Mutating a nanobody against an HTH araC/xylS-type domain-containing protein

The target was an HTH araC/xylS-type domain-containing protein from Actinomycetes.

Target sequence, possibly a single domain: MGHLPARRPAALDRLAERAGLSSRSLARRFTEQLGTSPGKWLLRQRLDAARVMLEQTDLPVETIATRVGLTSAVNLRRRFRAYLGTTPGAYRRTFGQP

Starting nanobody, numbered sequentially along the chain: QVQLVESGGGLVQAGGSLRLSCAASGLIFRLYAMGWFRQAPGKEREFVAAINRGGRTLYADSVKGRFTISRDNSKNTQYLQMNSLKPEDTAVYYCAASRGPRSPFITRLGYWGQGTQVTVSS

Every structure and effect described here was computed from a model of the interface, and none was measured.

Round 1. P101N+I106E changed the nanobody's CDR3, where Pro101 had no steady contact and Ile106 only grazed target Arg51. Predicted binding improved, and this became the current lead. Glu106 formed a salt bridge with Arg51, while Asn101 brushed target Phe95. The charge pairing probably helped, although the mutations were not tested separately.

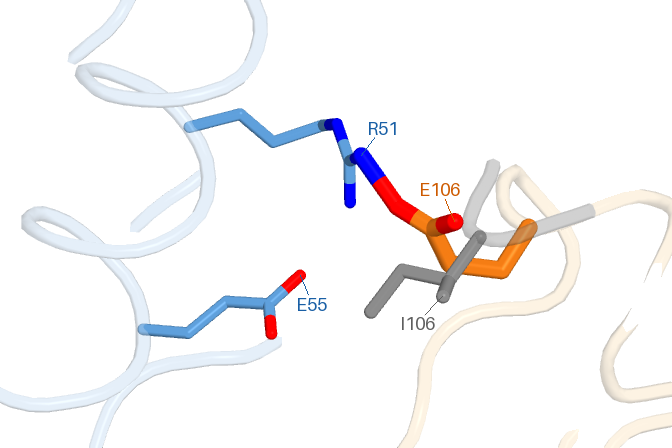
I106E beside target Arg51 and Glu55, with the old side chain gray, the new one orange and target residues blue. Here and below, any dashes link polar atoms that lie close in one sampled model; the text follows the consensus of the predictions, so the two can differ.

Round 2. A33S+G110T replaced Ala33 in CDR1, which lightly touched target Phe95, and Gly110 in CDR3, which had no steady contact. The pair improved predicted binding and was carried forward. Ser33 still only grazed Phe95 and Thr110 gained no partner, so the contacts did not explain the gain.

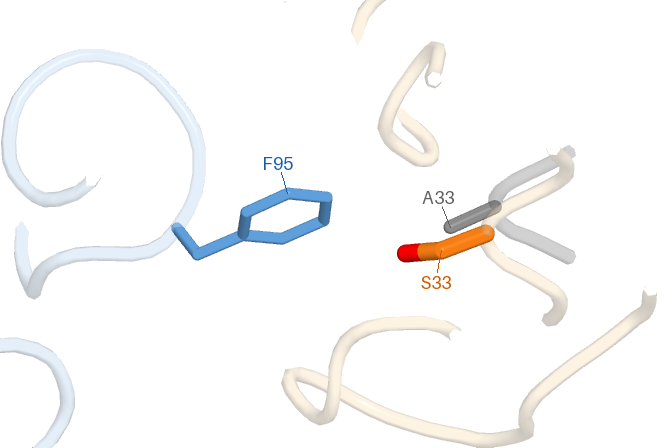
A33S near target Phe95.

Round 3. N101H+S103L altered CDR3. Asn101 brushed target Phe95, while Ser103 hydrogen-bonded to target Tyr91 and lay against both aromatic rings. Predicted binding was greatly reduced, and the complex could not be modelled with confidence. Leucine is bulkier than serine and lacks its hydroxyl, a plausible cause, though His101 may have contributed.

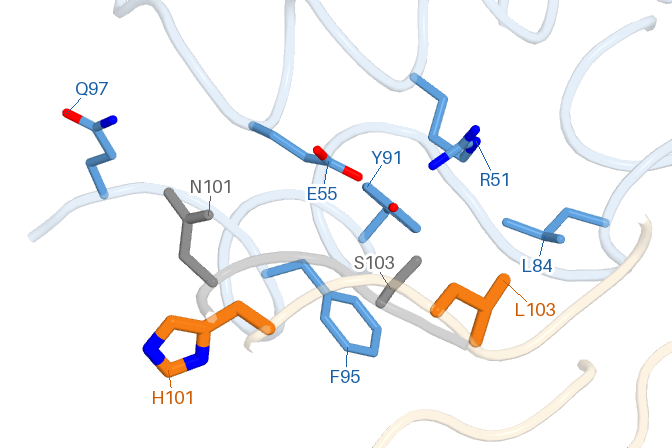
S103L and N101H with target Arg51, Glu55, Tyr91 and Phe95.

Round 4. A50I+S103E changed Ala50 in CDR2, which rested against target Phe95, and Ser103, the hydrogen-bond partner of target Tyr91. A large reduction in predicted binding followed, with no reliable placement of the nanobody. Both mutations enlarged small side chains beside Phe95, so crowding was a possible reason.

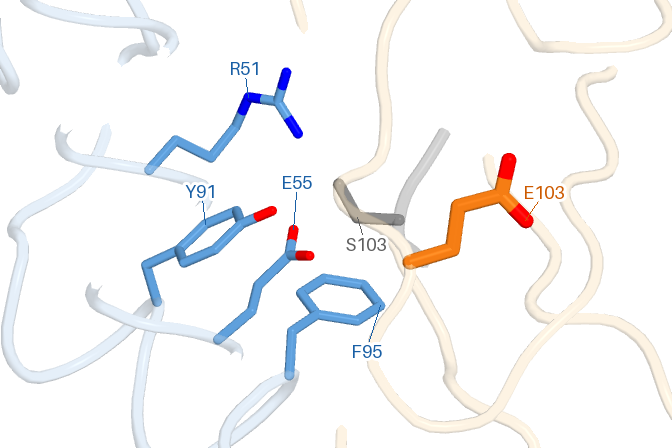
S103E, overlaid on the earlier pose, with target Arg51, Glu55, Tyr91 and Phe95.

Round 5. S33T+R108P replaced Ser33, in slight contact with target Phe95, and Arg108, a CDR3 residue without a steady partner. Predicted binding was sharply reduced, and the pose became uncertain. The old contacts offered little explanation. Threonine's extra methyl group or proline's restriction of the backbone might have disturbed the loops.

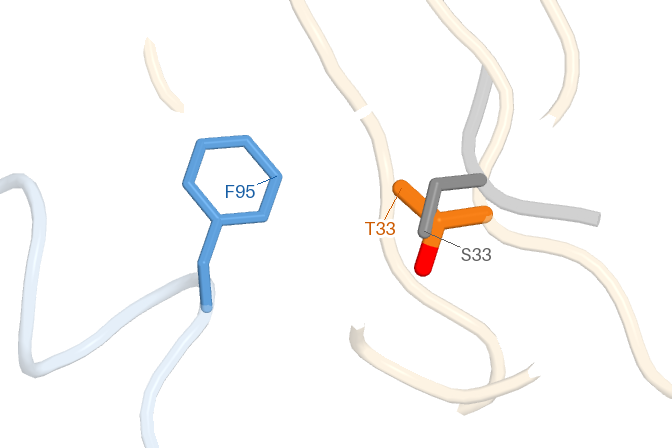
S33T near target Phe95.

Round 6. N101F+P104S changed two CDR3 neighbours of target Phe95: Asn101 skimmed it and Pro104 packed against it. The variant had much reduced predicted binding and no dependable pose. Losing proline may have loosened the loop, or phenylalanine may have been unsuited to position 101.

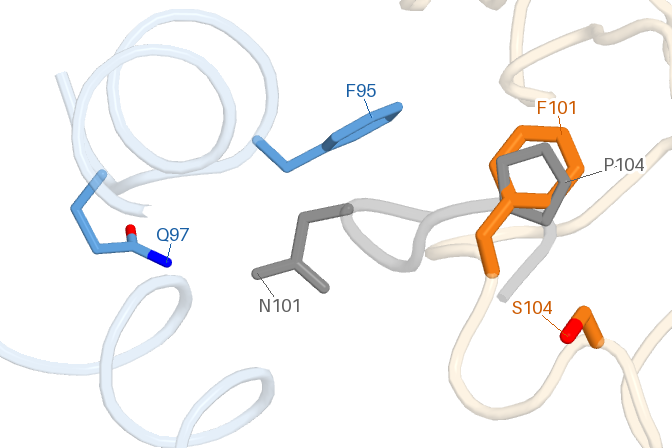
N101F and P104S, overlaid on the earlier pose, with target Phe95 and Gln97.

Round 7. R56H+L58W+P104L involved CDR2 and CDR3. Arg56 hydrogen-bonded to the backbone of target Arg93, Leu58 sat among target Thr86, Ala90, Tyr91, Thr94 and Phe95, and Pro104 leaned on Phe95. Predicted binding was strongly reduced, and no convincing complex emerged. Tryptophan may not have fitted the space around leucine, but each mutation altered an existing contact.

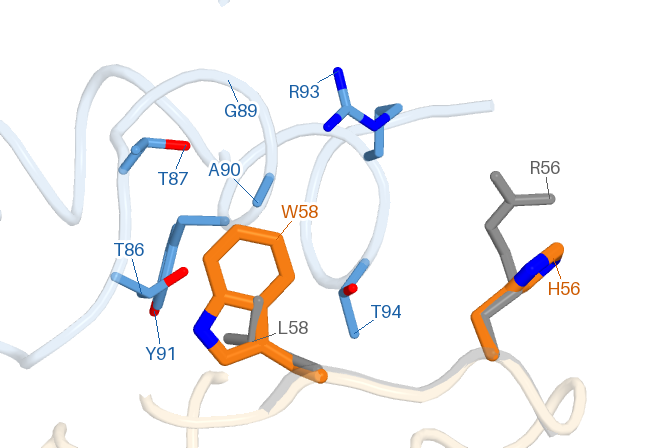
L58W and R56H, overlaid on the earlier pose, with target Thr86, Ala90, Tyr91, Arg93 and Thr94.

Round 8. E106F+R108P+T110A changed Glu106, salt-bridged to target Arg51, and two CDR3 residues without steady contacts. This reduced predicted binding. Phe106 packed against target Tyr83, Pro108 and Ala110 found no partners, and the nanobody's Asn52 lost its packing on target Phe95. The new aromatic contact apparently did not offset the other changes. Since Pro108 allowed a pose here, it was less likely to be the sole cause in round 5.

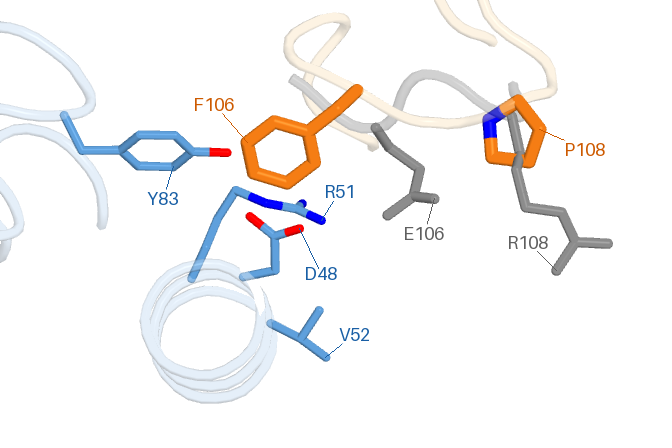
E106F and R108P with target Asp48, Arg51, Val52 and Tyr83.

Round 9. S33R+R56D+F105L replaced Ser33 at the edge of target Phe95, Arg56 bonded to the backbone of target Arg93, and CDR3's Phe105, which packed against target Arg51, Leu84 and Tyr91. Predicted binding was heavily reduced, leaving the pose in doubt. A long arginine, a charge reversal and a lost aromatic ring were all candidate causes.

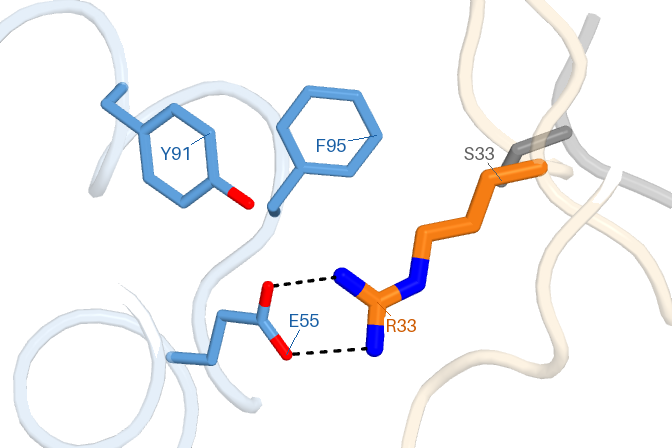
S33R with target Glu55, Tyr91 and Phe95.

Round 10. S98V+R102T+E106N changed CDR3. Ser98 had no steady contact, whereas Arg102 and Glu106 formed salt bridges with target Glu55 and Arg51, respectively. Predicted binding was improved, making this the current lead. Thr102 hydrogen-bonded to Glu55, Asn106 just reached Arg51, Val98 had no steady partner, and the nanobody's Pro104 slipped to a light touch on target Phe95. Both salt bridges were therefore dispensable in this combination. Exposed ion pairs often contribute little because water competes for them, but the contacts alone did not account for the gain.

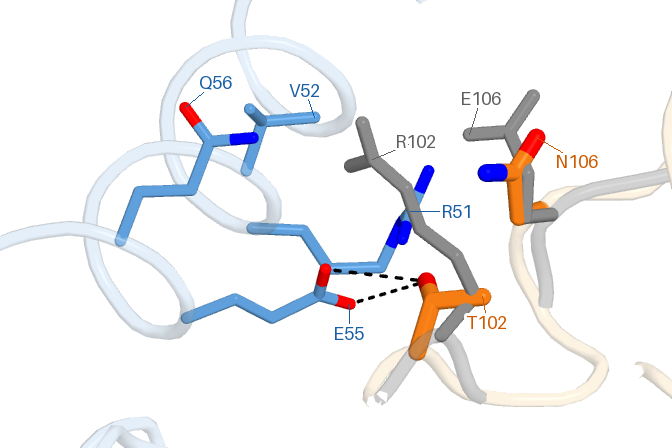
R102T and E106N with target Arg51, Val52, Glu55 and Gln56.

Round 11. L58F+N101S+S103A changed Leu58 in its cluster of target residues, Asn101, which now grazed target Glu55 and Phe95, and Ser103, bonded to target Tyr91. The result was greatly reduced predicted binding without a trustworthy pose. Alanine removed the hydroxyl while adding no bulk, suggesting that the hydrogen bond mattered, although Phe58 could equally have been responsible.

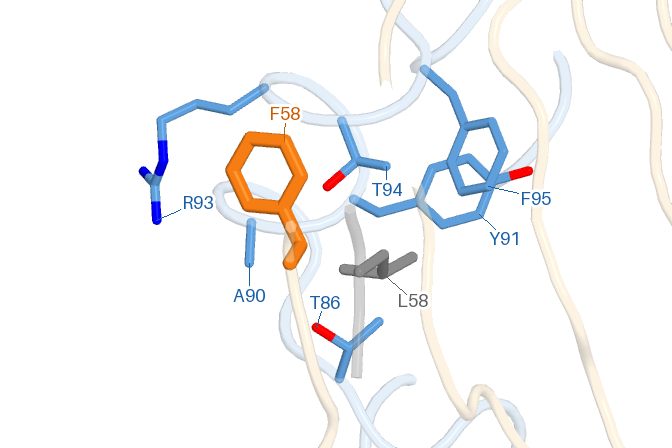
L58F with target Thr86, Ala90, Tyr91, Thr94 and Phe95.

Round 12. L58F+P104L+F105A replaced Leu58 and Phe105, which both packed against target Tyr91 and its neighbours, and Pro104, which brushed target Phe95. Predicted binding was again far reduced, and the placement was unreliable. Alanine could hardly cover the surface that Phe105 had, and the other mutations may have compounded the loss.

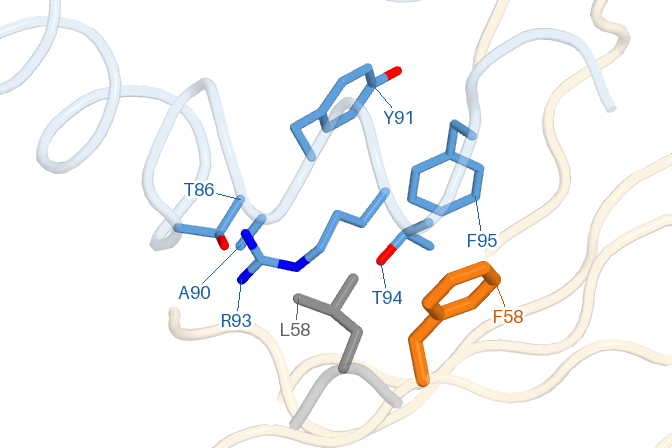
L58F among target Thr86, Ala90, Tyr91, Thr94 and Phe95.

Round 13. L58N+S103F+F105Y changed three residues that all touched target Tyr91, with Ser103 supplying the hydrogen bond. Together they reduced predicted binding severely, and the model settled on no clear pose. Asparagine is close to leucine in size but polar, so it probably suited that largely nonpolar patch poorly. Phe103 also lacked serine's hydroxyl.

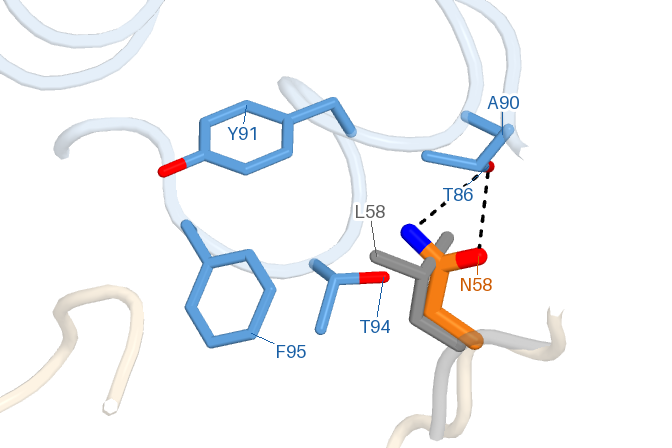
L58N with target Thr86, Ala90, Tyr91, Thr94 and Phe95.

Round 14. A50R+R56K+L58F altered CDR2. Ala50 and Leu58 both packed against target Phe95, while Arg56 now only skimmed target Arg93 and Thr94. Predicted binding was reduced by a wide margin, with no credible pose. Arginine and phenylalanine may have overfilled the space beside Phe95.

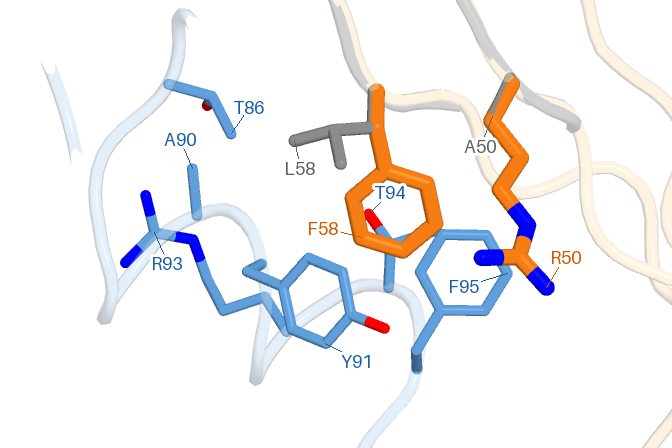
L58F and A50R, overlaid on the earlier pose, with target Thr86, Tyr91, Thr94 and Phe95.

Round 15. S103R+N106D replaced Ser103, bonded to target Tyr91, and Asn106, in light contact with target Arg51. A steep reduction in predicted binding came with an uncertain pose. The similarly acidic Glu106 had been tolerated, so Arg103 was the likelier cause, being much longer than serine and positively charged near Arg51.

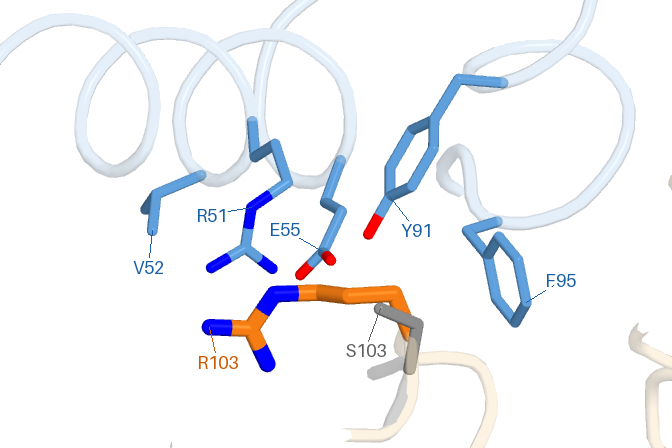
S103R with target Arg51, Glu55, Tyr91 and Phe95.

Round 16. R56K+F105Y made conservative changes to Arg56, which grazed target Arg93 and Thr94, and Phe105, which lay against target Arg51, Leu84 and Tyr91. Predicted binding was greatly reduced, although a pose was retained. Lys56 packed against Thr94, and Tyr105 kept Arg51 and Leu84 but lost Tyr91. The added hydroxyl may have shifted the ring, though a role for Lys56 could not be excluded.

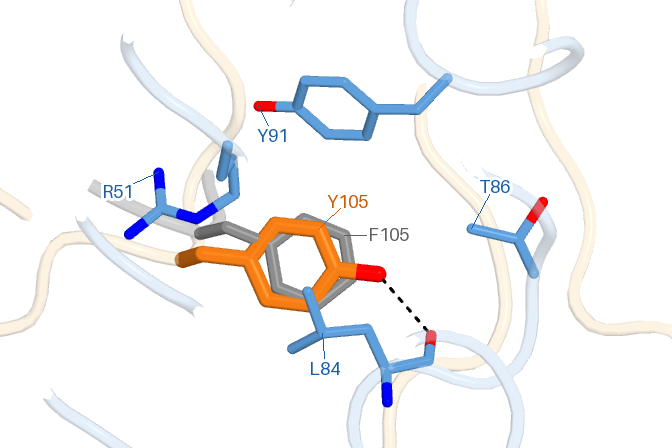
F105Y with target Arg51, Leu84, Thr86 and Tyr91.

Round 17. N106F+T110A changed Asn106, which brushed target Arg51, and Thr110, which had no steady contact. Predicted binding was much reduced. Phe106 packed against target Arg44, Leu47, Asp48, Tyr83 and Leu84. The nanobody's Arg56 gained packing on target Thr94 and its Thr102 a hydrogen bond to Arg51, but its Phe105 lost contact with Arg51. The new ring may have rearranged the interface unfavorably. As in round 8, its effect could not be separated from that of T110A.

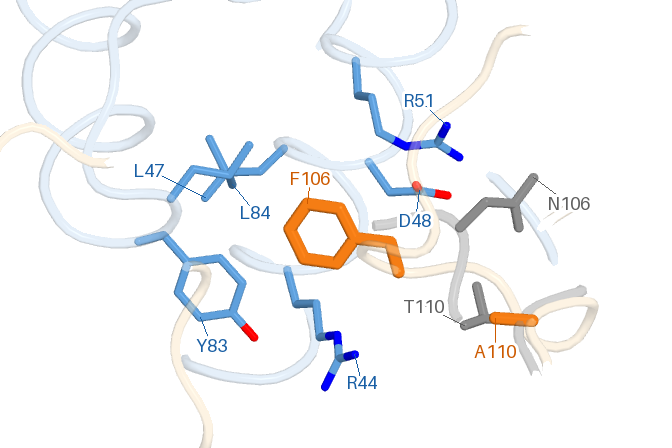
N106F and T110A, with the old binder overlaid on the new pose, beside target Arg44, Leu47, Asp48, Tyr83 and Leu84.

Round 18. L58Y+S103N+F105L replaced the three residues gathered around target Tyr91, including its hydrogen-bond partner Ser103. The combination strongly reduced predicted binding and gave no reliable complex. Asparagine can form hydrogen bonds but has a different reach from serine, and the other mutations probably disturbed the packing on either side.

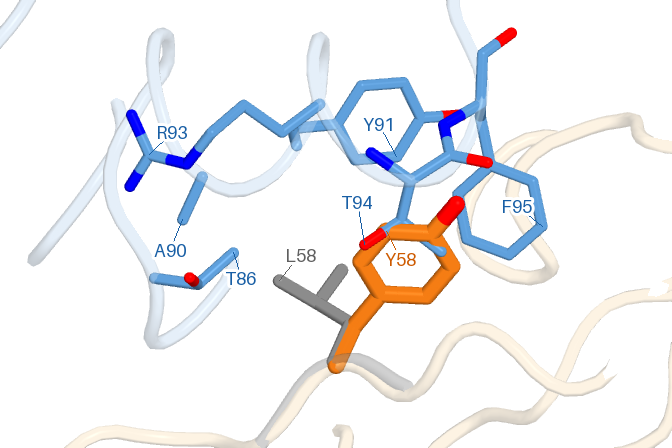
L58Y, overlaid on the earlier pose, with target Thr86, Ala90, Tyr91, Thr94 and Phe95.

The best design came from round 10 and carried A33S+S98V+P101N+R102T+I106N+G110T. Its predicted binding was greatly improved over the start, and its interface was modelled with confidence.

Final sequence: QVQLVESGGGLVQAGGSLRLSCAASGLIFRLYSMGWFRQAPGKEREFVAAINRGGRTLYADSVKGRFTISRDNSKNTQYLQMNSLKPEDTAVYYCAAVRGNTSPFNTRLTYWGQGTQVTVSS

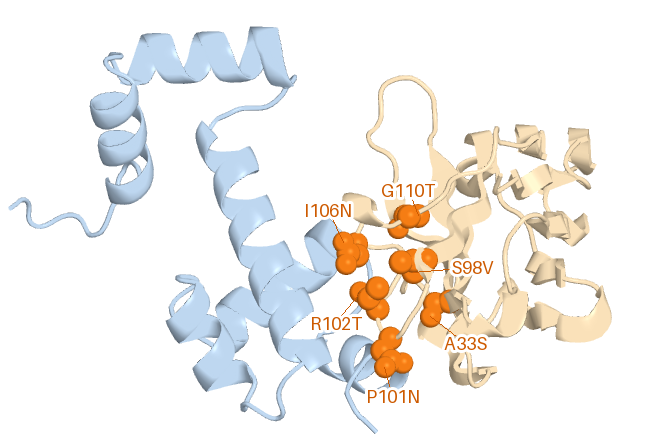
The final complex, with the target pale blue, the nanobody pale orange and side chains differing from the start as orange spheres.

The predictions favored a close fit around target Tyr91 and Phe95. On the nanobody, this meant a medium-sized aliphatic Leu58, a small hydroxyl-bearing Ser103, an unsubstituted aromatic Phe105 and a compact Ala50. Polar contacts surrounded that core: Asn52 and Thr57 hydrogen-bonded to target Thr94, and Thr102 to target Glu55. The acidic framework residues, never varied, added salt bridges, Glu44 with target Lys40 and Arg44, and Asp61 with target Arg81.

Because mutations always came in groups, preferences at single positions remained inferences. The predictions favored keeping Ala50, Arg56, Leu58, Ser103, Pro104 and Phe105 on the nanobody, with serine at 33, asparagine at 101, a polar residue at 106 and threonine at 110. They argued against adding bulk beside target Phe95, giving up the hydrogen bond to target Tyr91, and pairing phenylalanine at nanobody position 106 with alanine at 110.